User: What surface does this nanobody cover on its target, a Streptomyces HU family DNA-binding protein?
Target: MAIIARINDRLNTTLLGETVAIELSVSNEEGARAVRAVFDVITRAVVSGHTVAITNFGTWVPVDRLVRTVRNPITGEPVSIPARQELTFRMSPRLRELVAAKNPAAATIRKHPKTKTAA
Starting nanobody: DVQLQESGGGLVQAGGSLRLSCAASGSDTSFRAAGWWRQAPGKEREFVARIDGFGVIKLADSVKGRFTISIDSAENTLALQMNRLKPEDTAVYYCFAHRGKQYWGQGTQVTVSS

Predicted complex (target, then binder):
Amino acid sequence: MAIIARINDRLNTTLLGETVAIELSVSNEEGARAVRAVFDVITRAVVSGHTVAITNFGTWVPVDRLVRTVRNPITGEPVSIPARQELTFRMSPRLRELVAAKNPAAATIRKHPKTKTAA
Amino acid sequence: DVQLQESGGGLVQAGGSLRLSCAASGSDTSFRAAGWWRQAPGKEREFVARIDGFGVIKLADSVKGRFTISIDSAENTLALQMNRLKPEDTAVYYCFAHRGKQYWGQGTQVTVSS
């Protein structure tokens, strides 16, 4: 039995807050507050129609879908698809590389010299 | 309901090595992270090393290249291998661990003579 519990399937909000607290050497309460604040701000930004781009991680992009009329493929009759808002996420090239490497010990988006310099 | 116990401290000459161990007892001893802090006389407690549930290791700059933190699977303990010890490493070394709250050991004395 390992003394350190591995994170196997899912990192929920509580565990994320505790992990942030460990990383920052602050109380669990402060870690939880930080996580909530970050995601609250991201939520308000995307609900307002703004993109949120995090260097070396990715971009949340809100998309407005307008009302559309399509045809029922069986009957041929028109069907109205109502307008809706959607949110997409696009990984940065750096995050794509980190995911492919599958090495948590080396995985960071923190400030480092870029390893992908053209020339 | 969980207790941490350090061992392996002692007196060593500069340039020598020591291996500290931390064992947990009590109900459930699965932790999200565990590591070491130290406190020298007259100084504030100082971070030394940590390992977390992702396997990510962090070391203080002052010990990088000299100290190694690991999990001993055979003994189910947290270990701190300390090499090329300096008199400045003299301190009480505390094991800590996180699981919903923080747990601390009583500390073990490490003394490095010149």
């Amino acid at each position: 039995m390992a003394i350190i519990a591995r994170i196997n399937d899912r990192l929920n909000t509580t565990l994320l807050g505790e992990t942030v607290a460990i990383e920052l050497s602050v109380s669990n309460e402060e870690g939880a507050r930080a996580v909530r604040a970050v995601f609250d701000v991201i939520t308000r930004a995307v609900v307002s129609g703004h993109t949120v781009a995090i260097t070396n991680f990715g971009t949340w992009v809100p998309v407005d879908r307008l009302v559309r009329t399509v045809r029922n493929p069986i009957t041929g009759e028109p069907v109205s698809i109502p307008a809706r808002q959607e949110l997409t996420f696009r990984m940065s090239p750096r995050l794509r590389e980190l995911v492919a490497a599958k090495n948590p010990a080396a995985a960071t988006i923190r400030k480092h010299p870029k390893t992908k310099t053209a020339a | 309901d969980v207790q941490l116990q350090e061992s392996g401290g002692g007196l060593v000459q500069a340039g020598g090595s020591l291996r500290l161990s931390c064992a947990a007892s009590g109900s459930d001893t699965s932790f999200r992270a565990a590591g070491w802090w130290r406190q020298a006389p007259g100084k504030e407690r100082e971070f030394v090393a940590r390992i977390d549930g992702f396997g990510v290791i962090k070391l203080a700059d002052s010990v990088k290249g000299r100290f190694t933190i690991s999990i001993d699977s055979a003994e189910n303990t947290l270990a701190l291998q300390m090499n090329r010890l300096k008199p400045e490493d003299t301190a009480v070394y505390y094991c800590f661990a996180h699981r919903g709250k923080q747990y601390w050991g009583q500390g073990t004395q490490v003394t490095v003579s010149s």

Expert: It covers the target's N-terminal stretch, from Met1 to Ile7, and a helical face bearing Leu15, Ile22 and Glu23, reaching as far as Asn28. Numbering is sequential along each chain, not by an antibody scheme. All structures and binding effects here are model predictions, so experiments might show something different.

User: How does the first round, D28S+G53L, fare?

Expert: Predicted affinity is about unchanged, so the start remains the working design. Binder position 28 makes no steady contact either way. In CDR2, Leu53 packs against the target's Ile7 and Leu15 but loses the backbone hydrogen bond Gly53 makes with Ile7, perhaps an even trade.

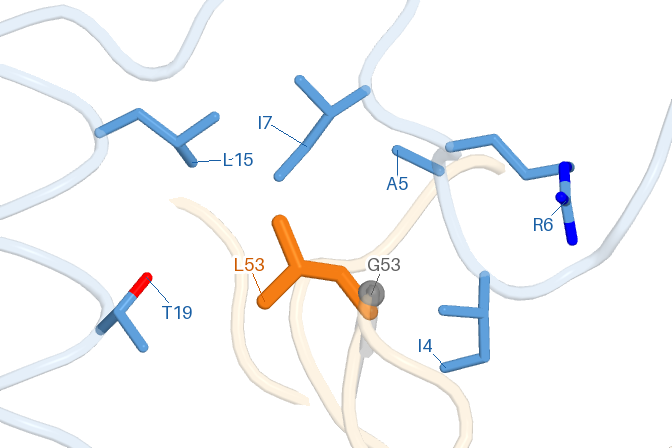
G53L near the target's Ile7 and Leu15, with the old side chain gray, the new one orange and target residues blue. Throughout, dashed lines are the polar contacts of just the one model drawn; the text counts only contacts that most of the models share.

User: What about F31K+G55V?

Expert: This pair is expected to hurt. Phe31 in CDR1 rests against the target's Ile3 and forms backbone hydrogen bonds with Ile3 and Ala5, while Gly55 in CDR2 only grazes the target's Ala105. The variant has no reliable pose, though lysine may suit that nonpolar spot poorly.

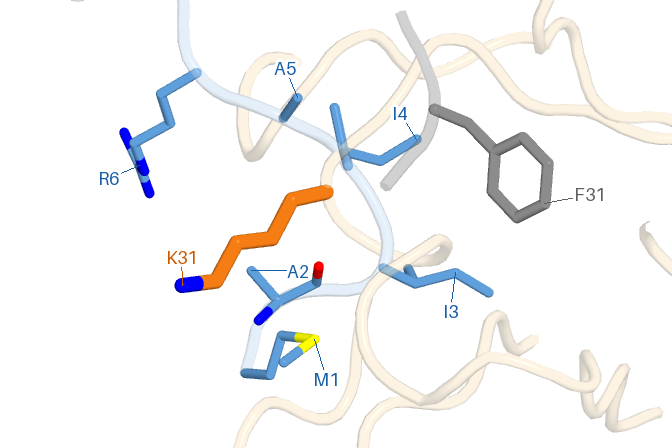
F31K overlaid on the earlier pose, near the target's Ile3, Ile4 and Ala5.

User: And F31D+G55N?

Expert: It is inferior by the score, and its placement is uncertain. A charge of either sign may be unwelcome beside the target's Ile3, but both rounds also replace the binder's Gly55, which could matter just as much.

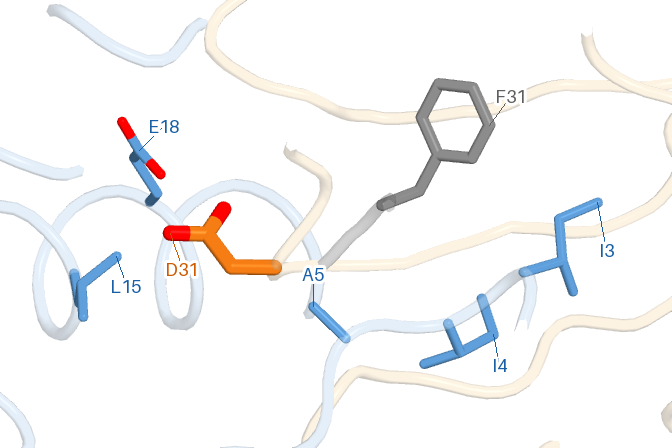
F31D overlaid on the earlier pose, with the target's Ile3, Ile4 and Ala5.

User: What does F54W+V56I do?

Expert: The score is essentially level. In CDR2, Trp54 keeps phenylalanine's contact with the target's Ile7 and adds Leu11, Thr19 and Pro104, while Ile56 settles against the target's Ala105. The binder's Gly53 loses its backbone bond to Ile7, however, which may offset the extra packing.

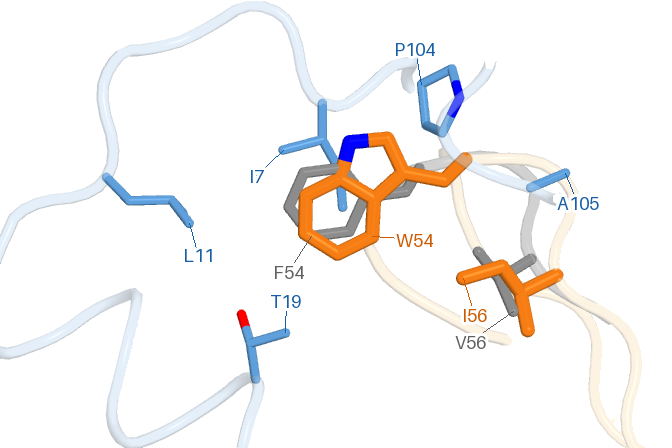
F54W+V56I among the target's Ile7, Leu11, Thr19, Pro104 and Ala105.

User: How about R32E+K101S?

Expert: Predicted affinity is lower. Arg32 in CDR1 lies against the target's Leu15, and Lys101 in CDR3 just brushes the target's Asn28. No dependable pose emerges, but glutamate would offer less nonpolar surface and could repel the target's nearby Glu18.

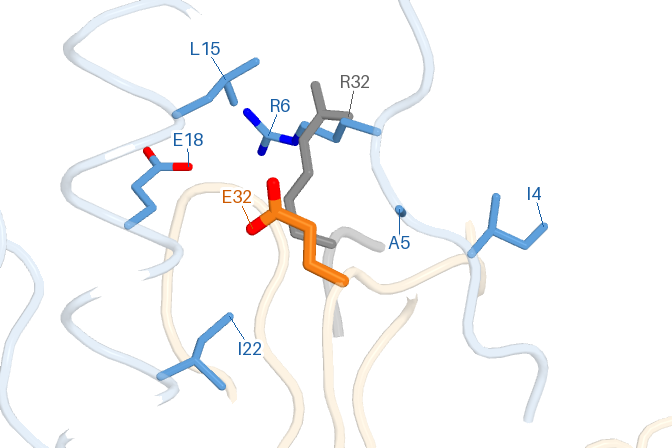
R32E near the target's Leu15, Glu18 and Ile22.

User: Does A34R+Q102F change anything?

Expert: It is expected to hurt. Ala34 in CDR1 makes only slight contact with the target's Ile4, and Gln102 in CDR3 has no steady partner. Arginine might crowd Ile4, but with the binding geometry unresolved, that is a guess.

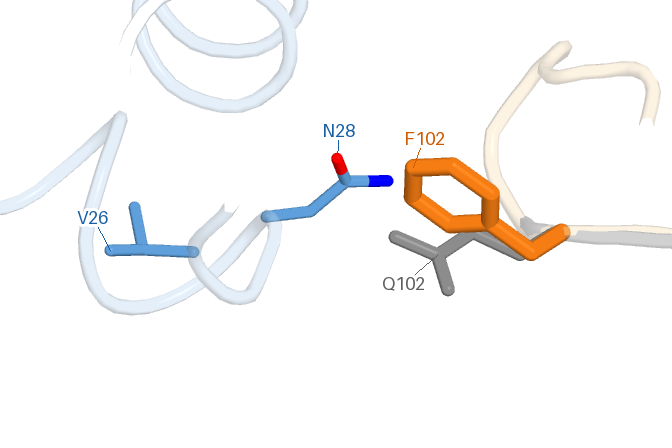
Q102F overlaid on the earlier pose, with the target's Val26 and Asn28.

User: What happens with R32Y+K101T?

Expert: No real change in affinity is predicted. The binder's Tyr32 keeps the contact with the target's Leu15 and adds Ala5, while Thr101, like lysine, hardly reaches Asn28. Elsewhere, the binder's Asn76 trades packing on the target's Ala2 and Ile3 for Met1. The starting sequence is still the working design.

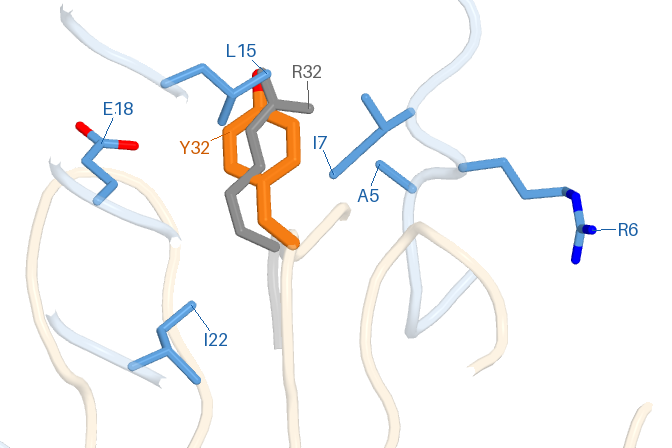
R32Y beside the target's Ala5, Leu15 and Glu18.

User: And I51W+F54M?

Expert: By the score, it is inferior. These CDR2 mutations replace Ile51, which sits against the target's Ile4, and Phe54, which meets the target's Ile7. The new pose is too uncertain to interpret, although tryptophan may be too bulky at 51, or methionine a poor substitute for a ring at 54.

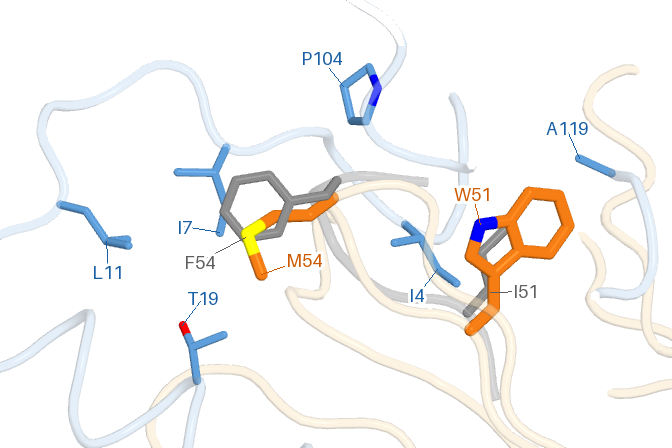
I51W+F54M near the target's Ile4, Ile7 and Leu11.

User: Where does S30L+R32G land?

Expert: Its predicted affinity is lower, with no trustworthy pose. Ser30 in CDR1 lightly touches the target's Ala2, Ile3 and Ala5, where leucine might not fit. Glycine at binder position 32 also removes the side chain that covers the target's Leu15, so either mutation could be responsible.

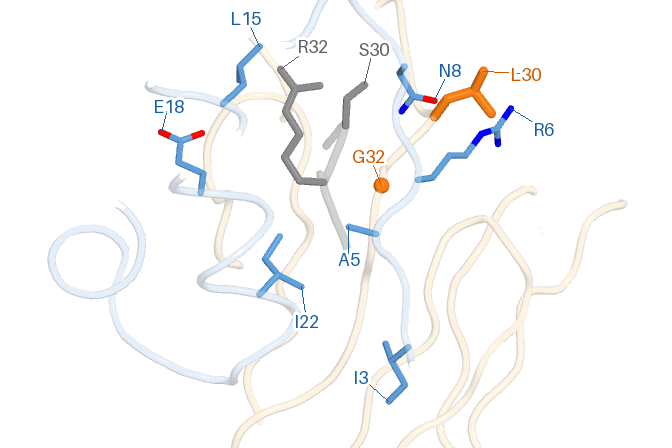
S30L+R32G with the target's Ile3, Ala5 and Leu15.

User: What about F31P+R32Y?

Expert: Predicted affinity is much higher, and this becomes the working design. The binder's Pro31 keeps the packing on the target's Ile3 and the backbone bond with Ala5, though not the bond with Ile3. Tyr32 now spreads across the target's Ala5, Ile7, Leu15 and Glu18, and the binder's Ser30 gains a hydrogen bond to the backbone of the target's Ala2.

Tyrosine brought no gain alongside K101T, so the rigid proline may shape CDR1 to seat the aromatic ring better. No variant tests proline alone.

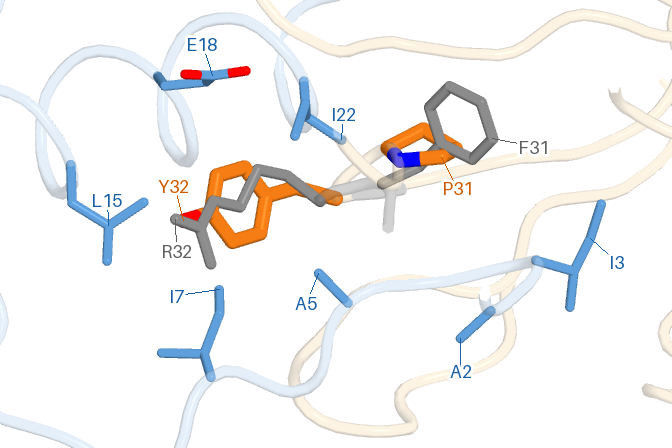
F31P+R32Y against the target's Ile3, Ala5, Ile7, Leu15 and Glu18.

User: How does Y32W+G53S compare with that?

Expert: It is far inferior by the score and cannot be placed reliably. Tryptophan may be too large for the space the binder's Tyr32 fills between the target's Ala5 and Leu15. Serine could also disturb the backbone bond from binder position 53 to the target's Ile7.

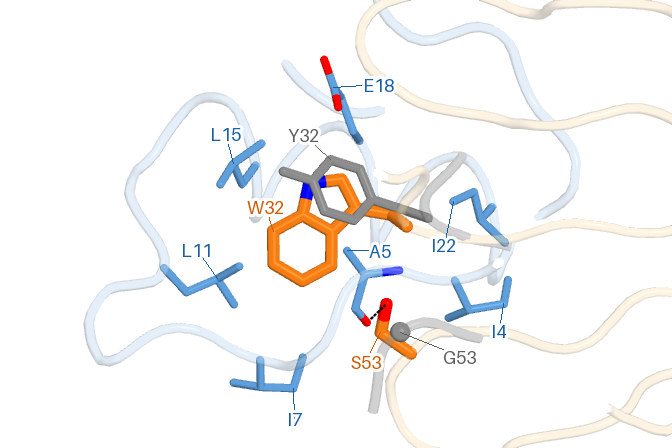
Y32W+G53S near the target's Ala5, Ile7, Leu15 and Glu18.

User: And G53L+H98R?

Expert: This is expected to help, and both mutations join the working design. In CDR3, Arg98 keeps histidine's packing on the target's Ala21 and Ile22 and its hydrogen bond to Asn28. It gives up Glu18 but adds a bond to the backbone of Val26, plausibly through its longer reach. The binder's Leu53 again swaps a backbone bond with the target's Ile7 for packing.

The gain comes despite a lost salt bridge between the binder's Arg50 and the target's Glu23. G53L was neutral in an earlier pairing, which hints at arginine without isolating it.

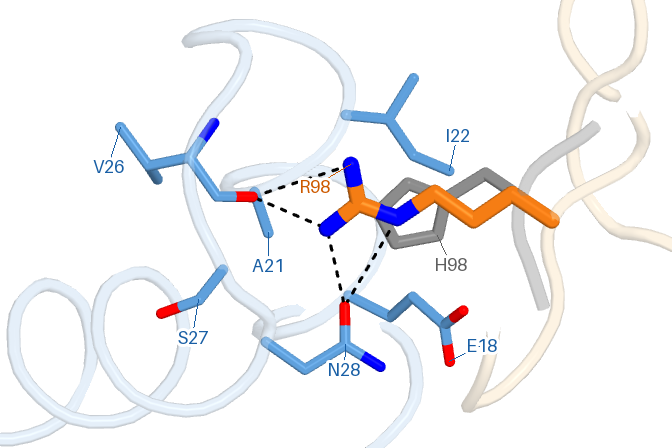
H98R beside the target's Ala21, Ile22, Val26 and Asn28.

User: What does P31G+G100A give?

Expert: A much lower predicted affinity. The binder's Gly31 only skims the target's Ile3, Ile4 and Ala5, losing proline's packing and backbone bond, and neighboring Ser30 lets go of the target's Ala2. In CDR3, Ala100 retains glycine's backbone bond to the target's Asn28 but not the one to Glu18. A more flexible CDR1 is a plausible cause, though both ends of the site lose contacts.

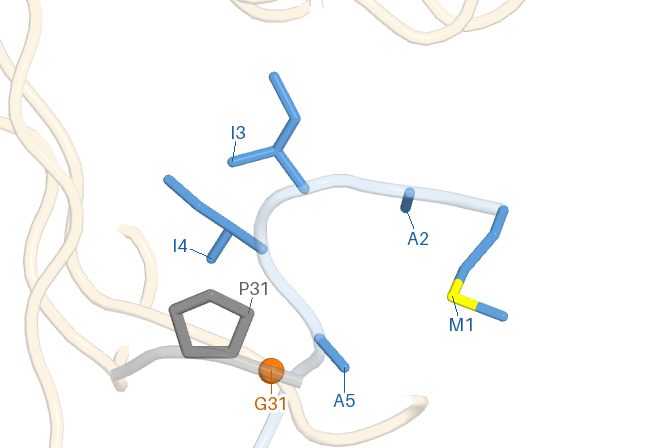
P31G along the target's Ala2, Ile3, Ile4 and Ala5.

User: How about Y32W+R99Y?

Expert: It is expected to hurt badly, and no credible pose comes out. The binder's Tyr32 covers the target's Ala5, Leu15 and Glu18, whereas Arg99 in CDR3 scarcely meets Glu18. Both variants with Trp32 fall sharply, casting suspicion on the larger ring, although each carries another mutation.

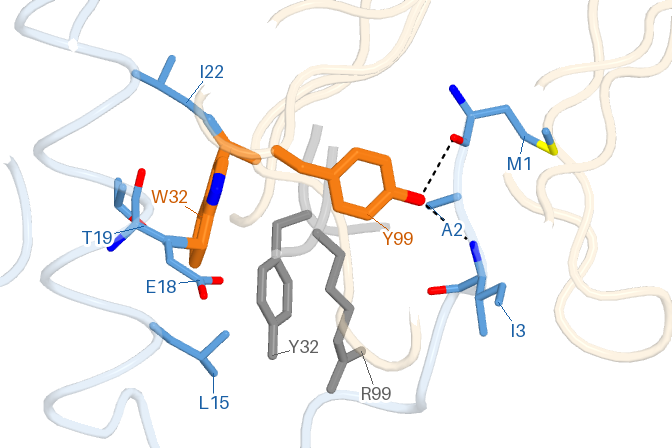
Y32W+R99Y with the target's Leu15, Glu18 and Ile22.

User: What comes of R98S+G100K?

Expert: By the score, it is greatly inferior. The binder's Ser98 still touches the target's Ile22 but loses Ala21 and the hydrogen bonds to Val26 and Asn28. Lys100 preserves the backbone bonds to the target's Glu18 and Asn28, so the short serine seems the likelier cause, though the binder's Pro31 also slips off Ile3. The Arg50 salt bridge to the target's Glu23 returns without rescuing the design.

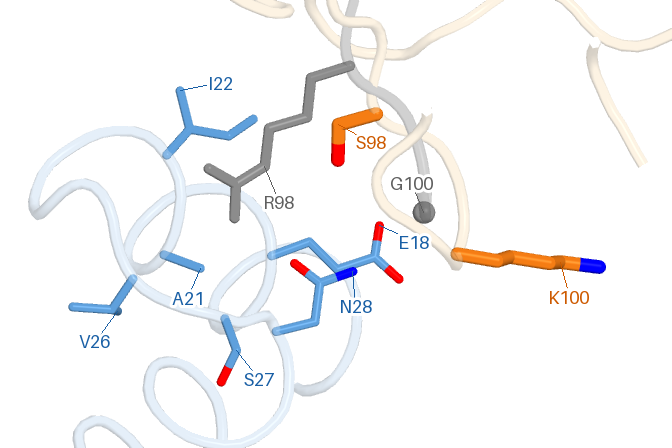
R98S+G100K near the target's Glu18, Ile22, Val26 and Asn28.

User: And A34V+K101T?

Expert: The pair is superior by the score and enters the working design. The contacts do little to explain why. Like alanine, the binder's Val34 only brushes the target's Ile3 and Ile4, and position 101 has no steady contact before or after. The framework's Asn76 does regain packing on the target's Ile3, so the effect may be indirect.

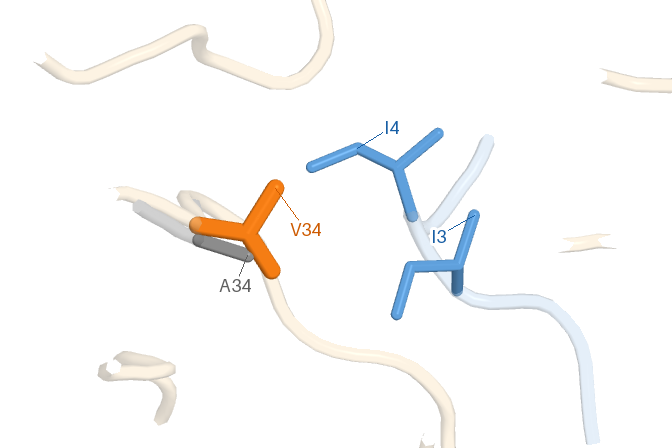
A34V beside the target's Ile3 and Ile4.

User: What about T29I+S30D?

Expert: Predicted affinity is far lower, and the pose is indeterminate. In CDR1, Thr29 only grazes the target's Met1, but Ser30 hydrogen-bonds to the backbone of the target's Ala2 and packs against Ala2 and Ala5. Aspartate may fit this snug spot poorly and cannot donate a hydrogen bond as serine's hydroxyl can. The isoleucine may also contribute.

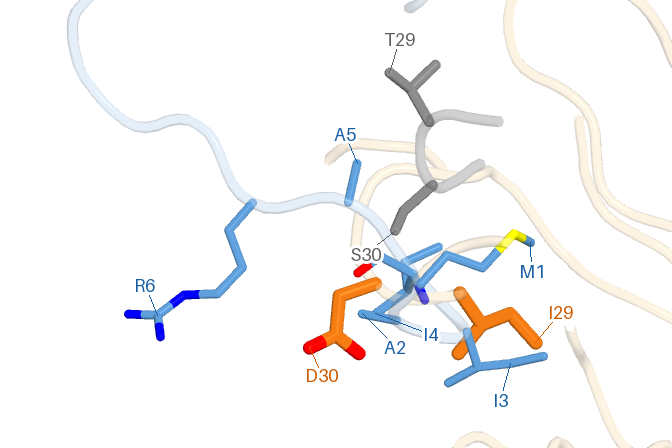
T29I+S30D overlaid on the earlier pose, near the target's Met1, Ala2 and Ala5.

User: Which design comes out best overall?

Expert: The one carrying F31P+R32Y+A34V+G53L+H98R+K101T. Its predicted affinity is far higher than the start's, and its modelled interface is moderately confident.
Final nanobody: DVQLQESGGGLVQAGGSLRLSCAASGSDTSPYAVGWWRQAPGKEREFVARIDLFGVIKLADSVKGRFTISIDSAENTLALQMNRLKPEDTAVYYCFARRGTQYWGQGTQVTVSS

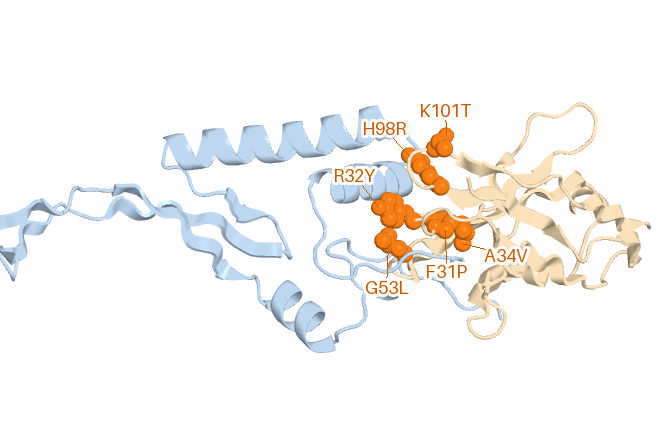
The final complex, with the target pale blue, the binder pale orange and side chains that differ from the start as orange spheres.

User: So what does this target want from a binder?

Expert: The predictions favor a close fit along its N-terminal stretch, with a small hydrogen-bonding serine at binder position 30, proline at 31 and tyrosine at 32 reaching across to the target's Leu15 and Glu18. The framework's Ile71, Asn76 and Leu78 support this by contacting the target's Ile3.

Around the target's Ile7, Leu11 and Leu15, they favor nonpolar CDR2 side chains, with leucine at 53 and an aromatic ring at 54, although extra packing there does not by itself raise predicted affinity. On the helix, the binder's Ala33, Arg50 and Arg98 cover Ile22. Position 98 appears to need a long hydrogen-bond donor that reaches the target's Val26 and Asn28, while the salt bridge to Glu23 seems dispensable. Valine at 34 with threonine at 101 is also favored, for unclear reasons.

The predictions argue against charge or glycine at binder position 31, against glutamate, glycine or tryptophan at 32, against leucine or aspartate at 30, and against a short side chain at 98. Large residues at 34 or 51 and replacements for Gly55 are also suspect. Every mutation comes paired with another, so these preferences for single positions remain inferences.